# A Helical Minibinder on a Flagellar Hook-Associated Protein

The surface covered by the binder was largely helical, with tyrosines and aliphatic side chains interspersed among polar groups. It belonged to a flagellar hook-associated 2 domain-containing protein from Selenomonas. The binder, 79 residues long, met it mainly through its first and third helices. All structures and outcomes described here are a model's predictions, plausible but untested by experiment.

Target sequence: MPTIYSMTQANYGMYRFAQKSGYSLFGGMGTAGNSLFGTQSSRASKGLPSLLNSQGFGSNAYALMNLKANTRAVLKSYHEASDGFYKTFDTAMNSLSKTSAALKNTNFNVTGATEADTQKNTEAVLKNVKDFVSDYNDTIKMFGDYSDVSSRASGMEKLFGDASYKADTLRQVGITVNSASGTLSVNDAALTKALKEEPNRVENILGKNGLAGATEKKVDFAKTQRDKIFPSAQQMLGPNYQRALAYTSAGSLTSMNSYANVGTLLSMFF

Starting binder: MAHYFIILMILALSHLVVIALLNNDPEEAEKYLKKVKKKYKKLKKINPPDDEYKEFKKEVKLLKEIIKELKEFIKKKKS

Predicted complex (target, then binder):
Amino acid sequence: MPTIYSMTQANYGMYRFAQKSGYSLFGGMGTAGNSLFGTQSSRASKGLPSLLNSQGFGSNAYALMNLKANTRAVLKSYHEASDGFYKTFDTAMNSLSKTSAALKNTNFNVTGATEADTQKNTEAVLKNVKDFVSDYNDTIKMFGDYSDVSSRASGMEKLFGDASYKADTLRQVGITVNSASGTLSVNDAALTKALKEEPNRVENILGKNGLAGATEKKVDFAKTQRDKIFPSAQQMLGPNYQRALAYTSAGSLTSMNSYANVGTLLSMFF
Amino acid sequence: MAHYFIILMILALSHLVVIALLNNDPEEAEKYLKKVKKKYKKLKKINPPDDEYKEFKKEVKLLKEIIKELKEFIKKKKS
Repeated sequence: MPTIYSMTQANYGMYRFAQKSGYSLFGGMGTAGNSLFGTQSSRASKGLPSLLNSQGFGSNAYALMNLKANTRAVLKSYHEASDGFYKTFDTAMNSLSKTSAALKNTNFNVTGATEADTQKNTEAVLKNVKDFVSDYNDTIKMFGDYSDVSSRASGMEKLFGDASYKADTLRQVGITVNSASGTLSVNDAALTKALKEEPNRVENILGKNGLAGATEKKVDFAKTQRDKIFPSAQQMLGPNYQRALAYTSAGSLTSMNSYANVGTLLSMFF
Repeated sequence: MAHYFIILMILALSHLVVIALLNNDPEEAEKYLKKVKKKYKKLKKINPPDDEYKEFKKEVKLLKEIIKELKEFIKKKKS
């Protein structure tokens, strides 16, 4: 995937070149390929203008080819970035679903036949709680990383991180809520003590009728909102998307040439 | 990472400014430029991770220059 900066450089260079050339004369094609156009410099103006001229295209066709190629690259990169987010989303939701379910089905009654059995049972509960807390915190972080870009991601961050109203209750069983982030931390000694002294209370707070059950419902809700978290390129552009697609089609060069004063418009590119 | 969605949209909308001018429609071009500016304002409010700060700052500067070029294209078309 080309860097975002290199794509921005290519766009700036194209506009800057068109501005300088259009003010004086239609520009030379050599300056369109300089290093300021980024990693897409394989479209060097020398080779591309020759190919377009051999096909009967004039300098206006060359400018439109460059704009078409850059538009296609931007839309492709947006689609790839969107796919990357949804892969991360799916992974996080599946993992938290699994650890929520494991915590829901945990036997919080750790007392065994021997002291060694009780210790083994206690360690199993701590593992399930810690695995859940790790996924819980990762989910909040994932949505938080996108909260400035998507209001729905911000809403999801708040939804998953809303344990602050239960902070005192969670603290009683060794779970501390970070008031700023909504993330959780586990105090092993406090949780172990709570499991020994009040296992039913730990289950009520953390289990199927507590945090694990509530979180599982939040995962289910987030999954129903999956496609709404980030708009597609089509949704963000609206009618602009149809024009961008039409511009990248085989027929767009012909329709552009039909406009009056094509020479004046081309001065804006070169 | 989230900020690149906004950057990509700014680039796509900037192409639509130019397309509108090629279609001899400077009013529509101004509409797209307004959307570009709105997305740029949103981008400037993002706090990128520390390891991305230098590259993000370069990106914001370069996008500002793109917006200046788009304004000049519209000004030339309307003159």

Each mutant was made from the best design so far and compared with it.

## Around the target's amino-terminal helix

The I7E mutant was predicted to bind more weakly. The binder's Ile7 had rested against the target's Ile4, and with glutamate in its place no reliable complex emerged. A carboxylate is costly to strip of water, and an aliphatic neighbor probably offered nothing in return.

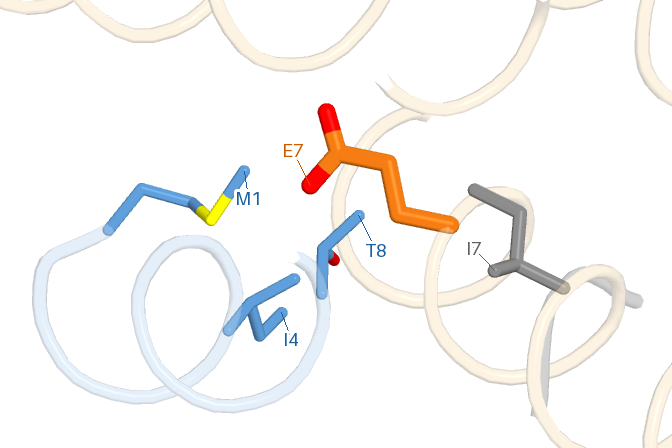
The I7E edit near target Met1, Ile4 and Thr8, with the old side chain in gray, the new one in orange and target residues in blue. Here and below, any dashes link polar atoms that lie close in one sampled model; the description keeps to bonds found in a majority of the models.

Computed binding went down with L8F. The binder's Leu8 had nestled among the target's Ile4, Val74, Ser77 and Tyr78, whereas the mutant could not be placed with confidence. Since both side chains are hydrophobic, the likely difficulty was fitting a larger, rigid ring into that space.

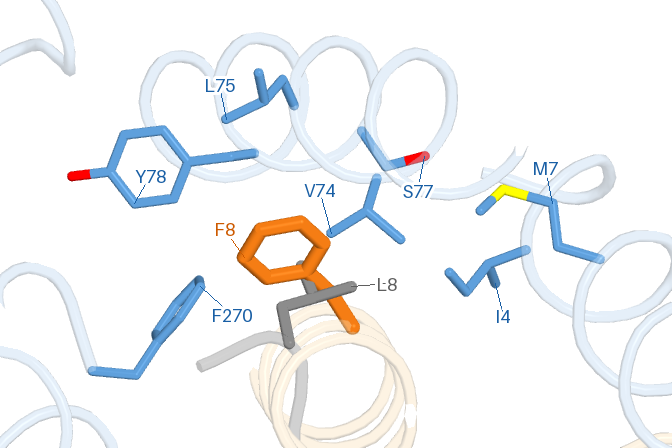
The L8F edit among target Ile4, Val74, Ser77 and Tyr78.

L62I left predicted binding essentially unchanged. In the binder's third helix, Leu62 had touched the target's Tyr5, Thr8, Gln9 and Tyr12. Isoleucine kept all but Tyr5, which the binder's Glu55 now reached. The site seemed to accept either branching pattern, and leucine was retained.

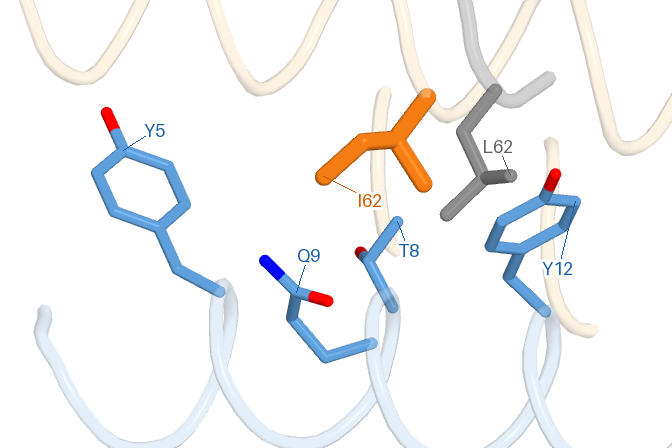
The L62I edit beside target Tyr5, Thr8, Gln9 and Tyr12.

## The middle of the binder's first helix

With L16M, predicted binding was greatly improved. The binder's Leu16 had lain against the target's Asn240 and Ala244; methionine kept Asn240 and exchanged Ala244 for Leu237. Nearby, the binder's Ile19 took up Ala244 and its Leu22 reached the target's Phe26, although its Met9 and Ala12 lost Leu237. The flexible, unbranched side chain may have let the helix settle more comfortably. This mutant became the best design so far.

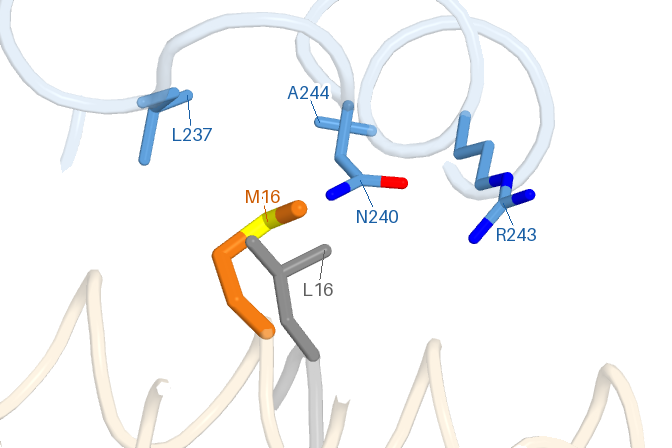
The L16M edit near target Leu237, Asn240 and Ala244.

H15N was favored by the calculation and was also carried forward. The binder's His15 had hydrogen-bonded to the target's Asn11 and Thr71. Asparagine preserved those bonds and added others to the target's Tyr15 and Asn70, staying against Leu67 while giving up Val74. Its compact amide, both donor and acceptor, apparently suited this polar cluster better than the imidazole ring did.

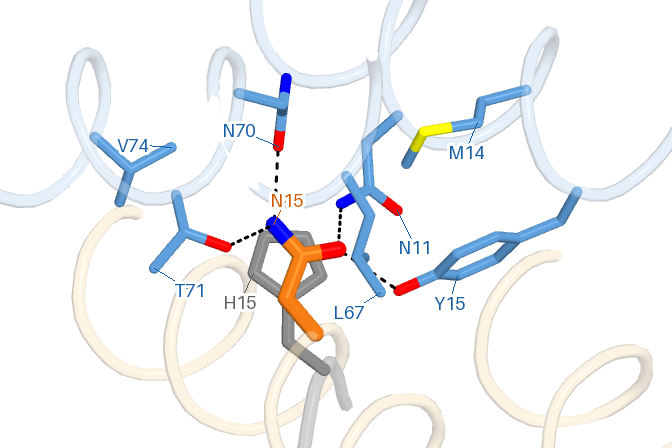
The H15N edit among target Asn11, Tyr15, Leu67, Asn70 and Thr71.

S14W underperformed in silico. The binder's Ser14 had sat against the target's Tyr15, with a hydrogen bond involving the backbone. Tryptophan merely grazed the target's Asn11, the binder shifted, and its Asn15 also lost its bonds to Tyr15. There was probably too little room for an indole in the original arrangement.

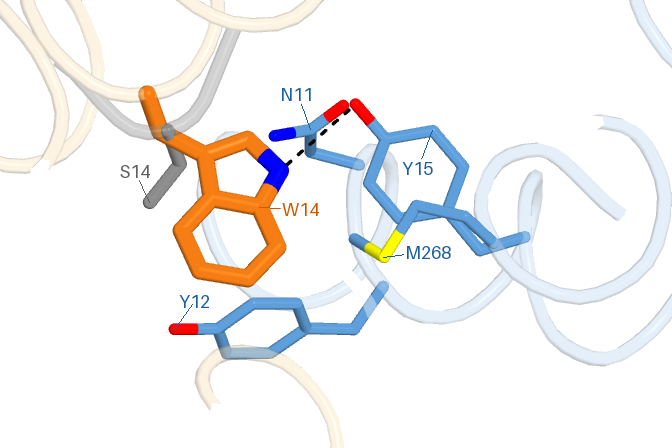
The S14W edit near target Asn11, Tyr12 and Tyr15.

## The ends of the binder's helices

The double mutant M1I+F73W was predicted to bind far more weakly. The binder's Met1 had had no steady partner, while its Phe73 had lain among the target's Tyr15, Ala18, Gln19 and Phe26. In a displaced complex, Ile1 met the target's Tyr146 and Trp73 met the target's Met1. Crowding by the larger ring was a plausible cause, but neither edit was tested alone.

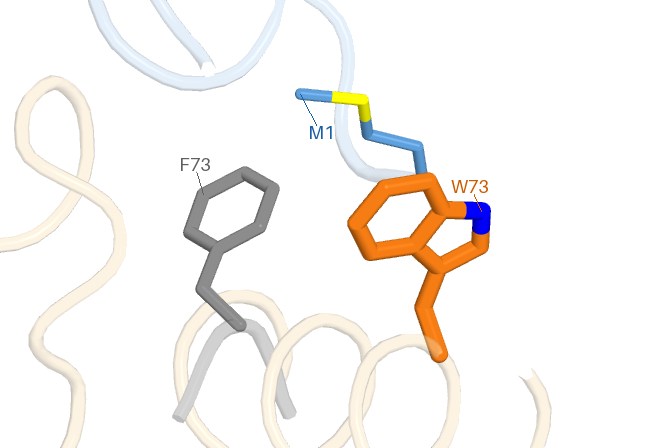
The F73W edit and target Met1, with the old binder laid onto the new pose.

## Around the target's Tyr78

M9Q made no appreciable difference to computed binding. The binder's Met9 had contacted the target's Tyr78, Pro231 and Met236. Glutamine, similar in length, lost Pro231 but kept the others and formed a hydrogen bond to Tyr78. That bond may have just offset the cost of placing an amide in hydrophobic surroundings. Methionine stayed.

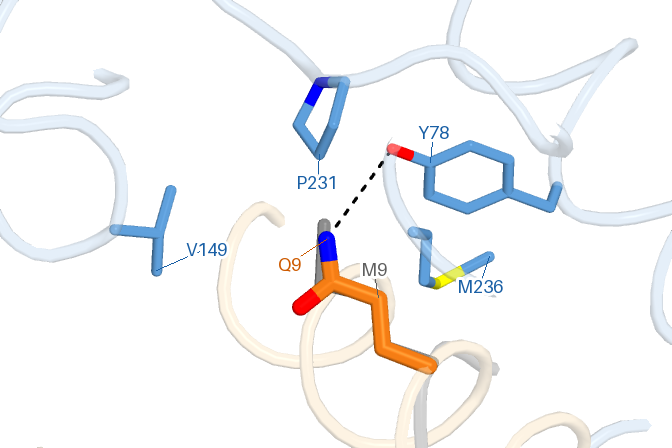
The M9Q edit beside target Tyr78, Pro231 and Met236.

Computed binding went up with F5A. The binder's Phe5 had touched the target's Tyr78, Ala81, Ser82, Tyr146 and Phe230, whereas alanine touched only Val149 and Phe230. The binder's Ile6 also gained the target's Asp148, and its Leu22 gained Leu25. Lost contacts would not by themselves explain an improvement; perhaps the ring had been wedged in too tightly for the helix to seat well. The edit was kept.

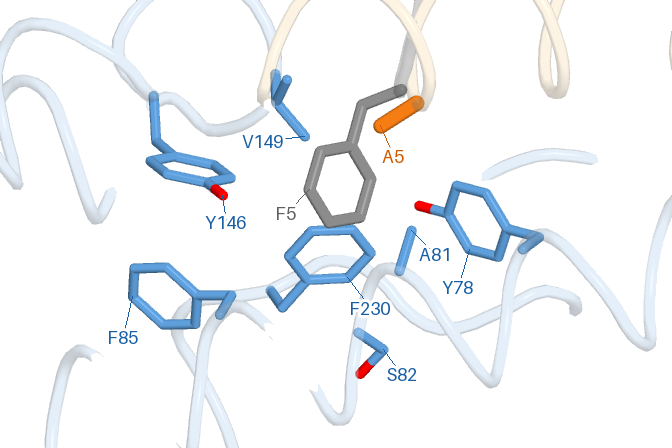
The F5A edit among target Tyr78, Ala81, Ser82, Tyr146, Val149 and Phe230.

## The flanks of the interface

L13F+E59I outperformed the best design so far in silico and replaced it. The binder's Leu13 had touched the target's Leu237, and phenylalanine extended to Met236 as well. The binder's Glu59 had contacted the target's Tyr5 and hydrogen-bonded to Thr8; isoleucine retained only Tyr5. Meanwhile, the binder's Lys42 formed a salt bridge with the target's Asp148, and its Lys39 bonded to that residue's backbone. Broader hydrophobic cover and the new charge pair could both have helped, but the credit could not be divided between the edits.

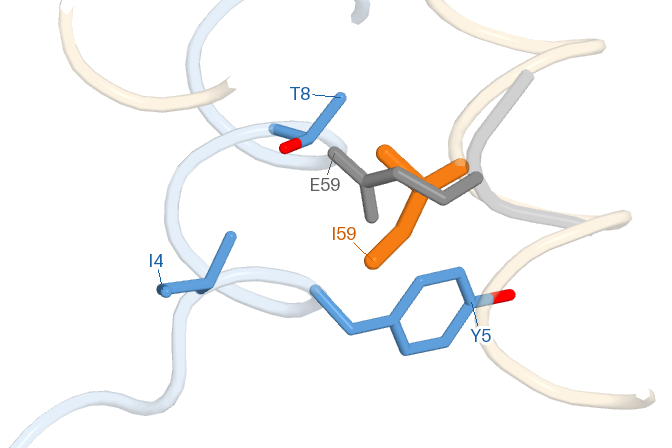
The E59I edit near target Ile4, Tyr5 and Thr8.

With A2P, predicted binding was about the same. Proline lay against the target's Asp145 and Tyr146, just as the binder's Ala2 had. Proline is often tolerated in the first turn of a helix, where its missing amide hydrogen matters little. The edit was not adopted.

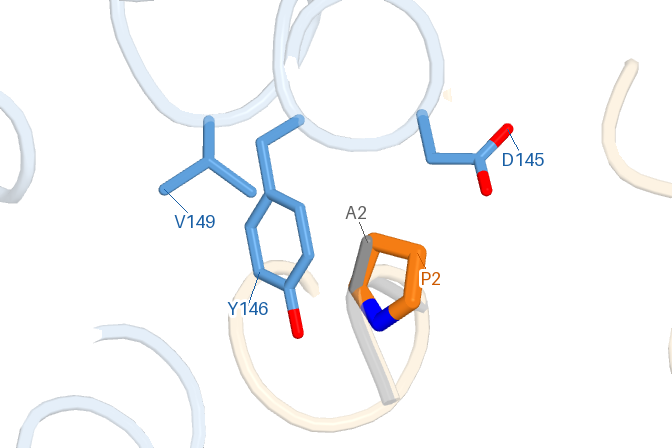
The A2P edit beside target Asp145, Tyr146 and Val149.

N23M was strongly disfavored by the calculation. The binder's Asn23 had only brushed the target's Ala244, Tyr247 and Thr248, yet methionine left the model without a dependable binding mode. Such light contacts did not explain so large an effect, though the longer side chain may have crowded that target helix.

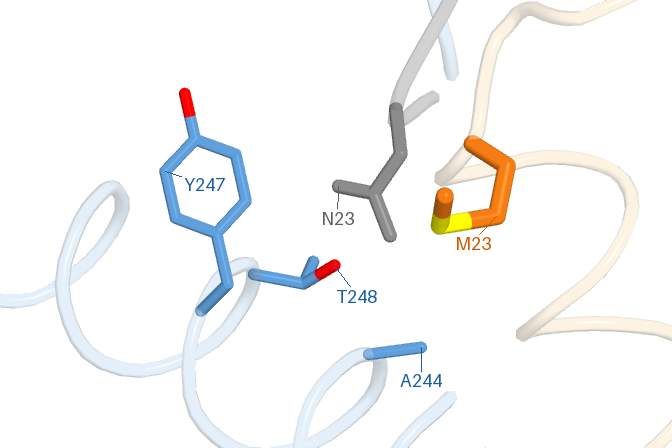
The N23M edit near target Ala244, Tyr247 and Thr248, with the mutant laid onto the earlier design's pose.

## The central contacts and their surroundings

Predicted binding was sharply reduced by N15A. The binder's Asn15 had hydrogen-bonded to the target's Asn11, Tyr15, Asn70 and Thr71, and with alanine no convincing complex was found. Histidine had served here and asparagine had done better, which suggested that the site needed side-chain hydrogen bonds and that small size alone was insufficient.

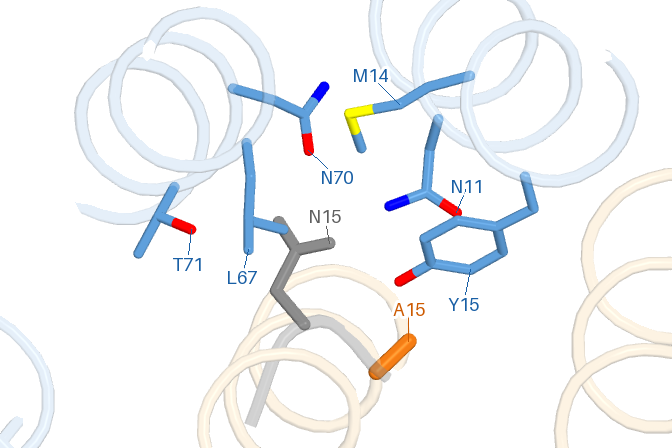
The N15A edit among target Asn11, Tyr15, Asn70 and Thr71, with the mutant laid onto the earlier design's pose.

I66A caused a large drop in computed binding. The binder's Ile66 had fitted against the target's Asn11, Tyr12 and Tyr15. With alanine the binder moved, leaving this position only fleeting contact with the target's Pro2 and Met7, and the binder's Tyr4, Ile7 and Leu8 all lost the target's Ile4. Isoleucine's bulk had probably helped hold the binder in register.

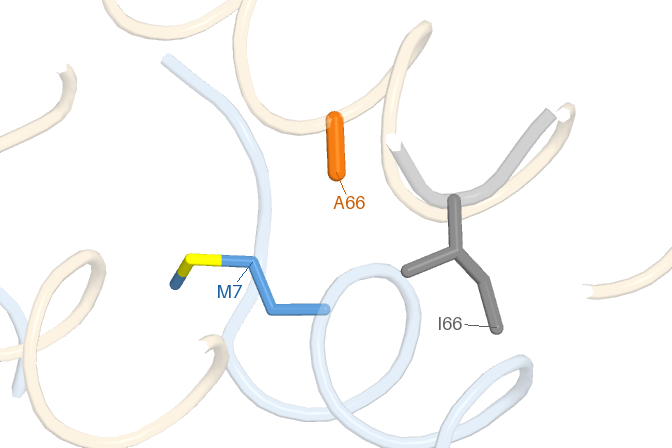
The I66A edit and target Met7, with the old binder laid onto the new pose.

M9W+E55T fell far behind in silico. The binder's Met9 had by then been touching the target's Tyr78, Val149 and Met236, and tryptophan kept only Met236. At binder position 55, threonine contacted the target's Tyr5 as glutamate had. The contact changes, together with the earlier tolerance of slender glutamine, cast suspicion on the bulky indole, although the edits were not separated.

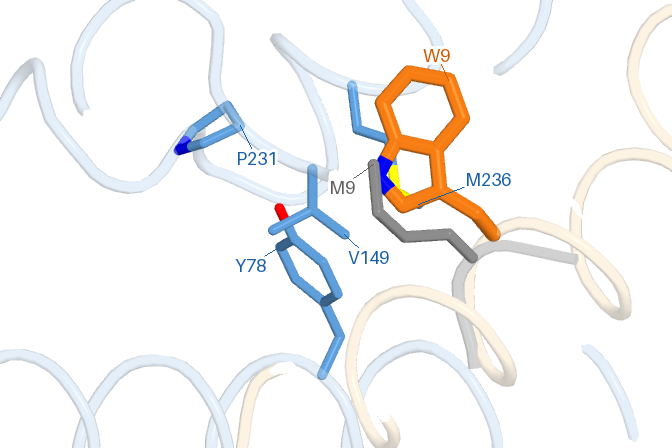
The M9W edit near target Tyr78, Val149, Pro231 and Met236.

## What the target's surface favored

The best design overall carried F5A+L13F+H15N+L16M+E59I and was predicted to bind far more tightly than the starting binder, with a confidently modelled interface.

Final binder: MAHYAIILMILAFSNMVVIALLNNDPEEAEKYLKKVKKKYKKLKKINPPDDEYKEFKKIVKLLKEIIKELKEFIKKKKS

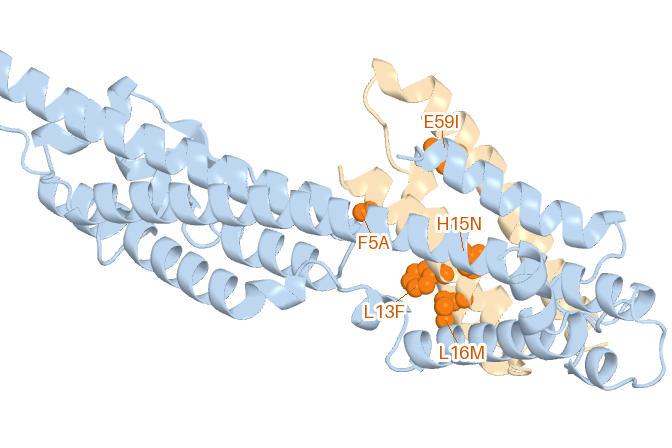
The final complex, with the target in pale blue, the binder in pale orange and side chains that differ from the start as orange spheres.

The predictions favored a polar anchor surrounded by hydrophobic side chains of well-matched size. At the center, asparagine at binder position 15 best served the target's Asn11, Tyr15, Asn70 and Thr71. Around it, the preferred binder residues were isoleucine at 7 and leucine at 8 against the target's Ile4, flexible methionine at 16 against its Leu237, and isoleucine at 66 against its Tyr12 and Tyr15. Small side chains did better than aromatic ones at binder positions 5 and 14.

The binder's Phe13 and Ile59 were supported only as a pair, and its Phe73 was retained without a separate test. The calculation accepted alanine or proline at binder position 2, methionine or glutamine at 9, and leucine or isoleucine at 62.

The predictions argued against a negative charge at binder position 7, large rings at 8 or 14, methionine at 23, and trimming 15 or 66 to alanine. Tryptophan at 9 or 73 was also suspect, although each appeared only alongside another edit.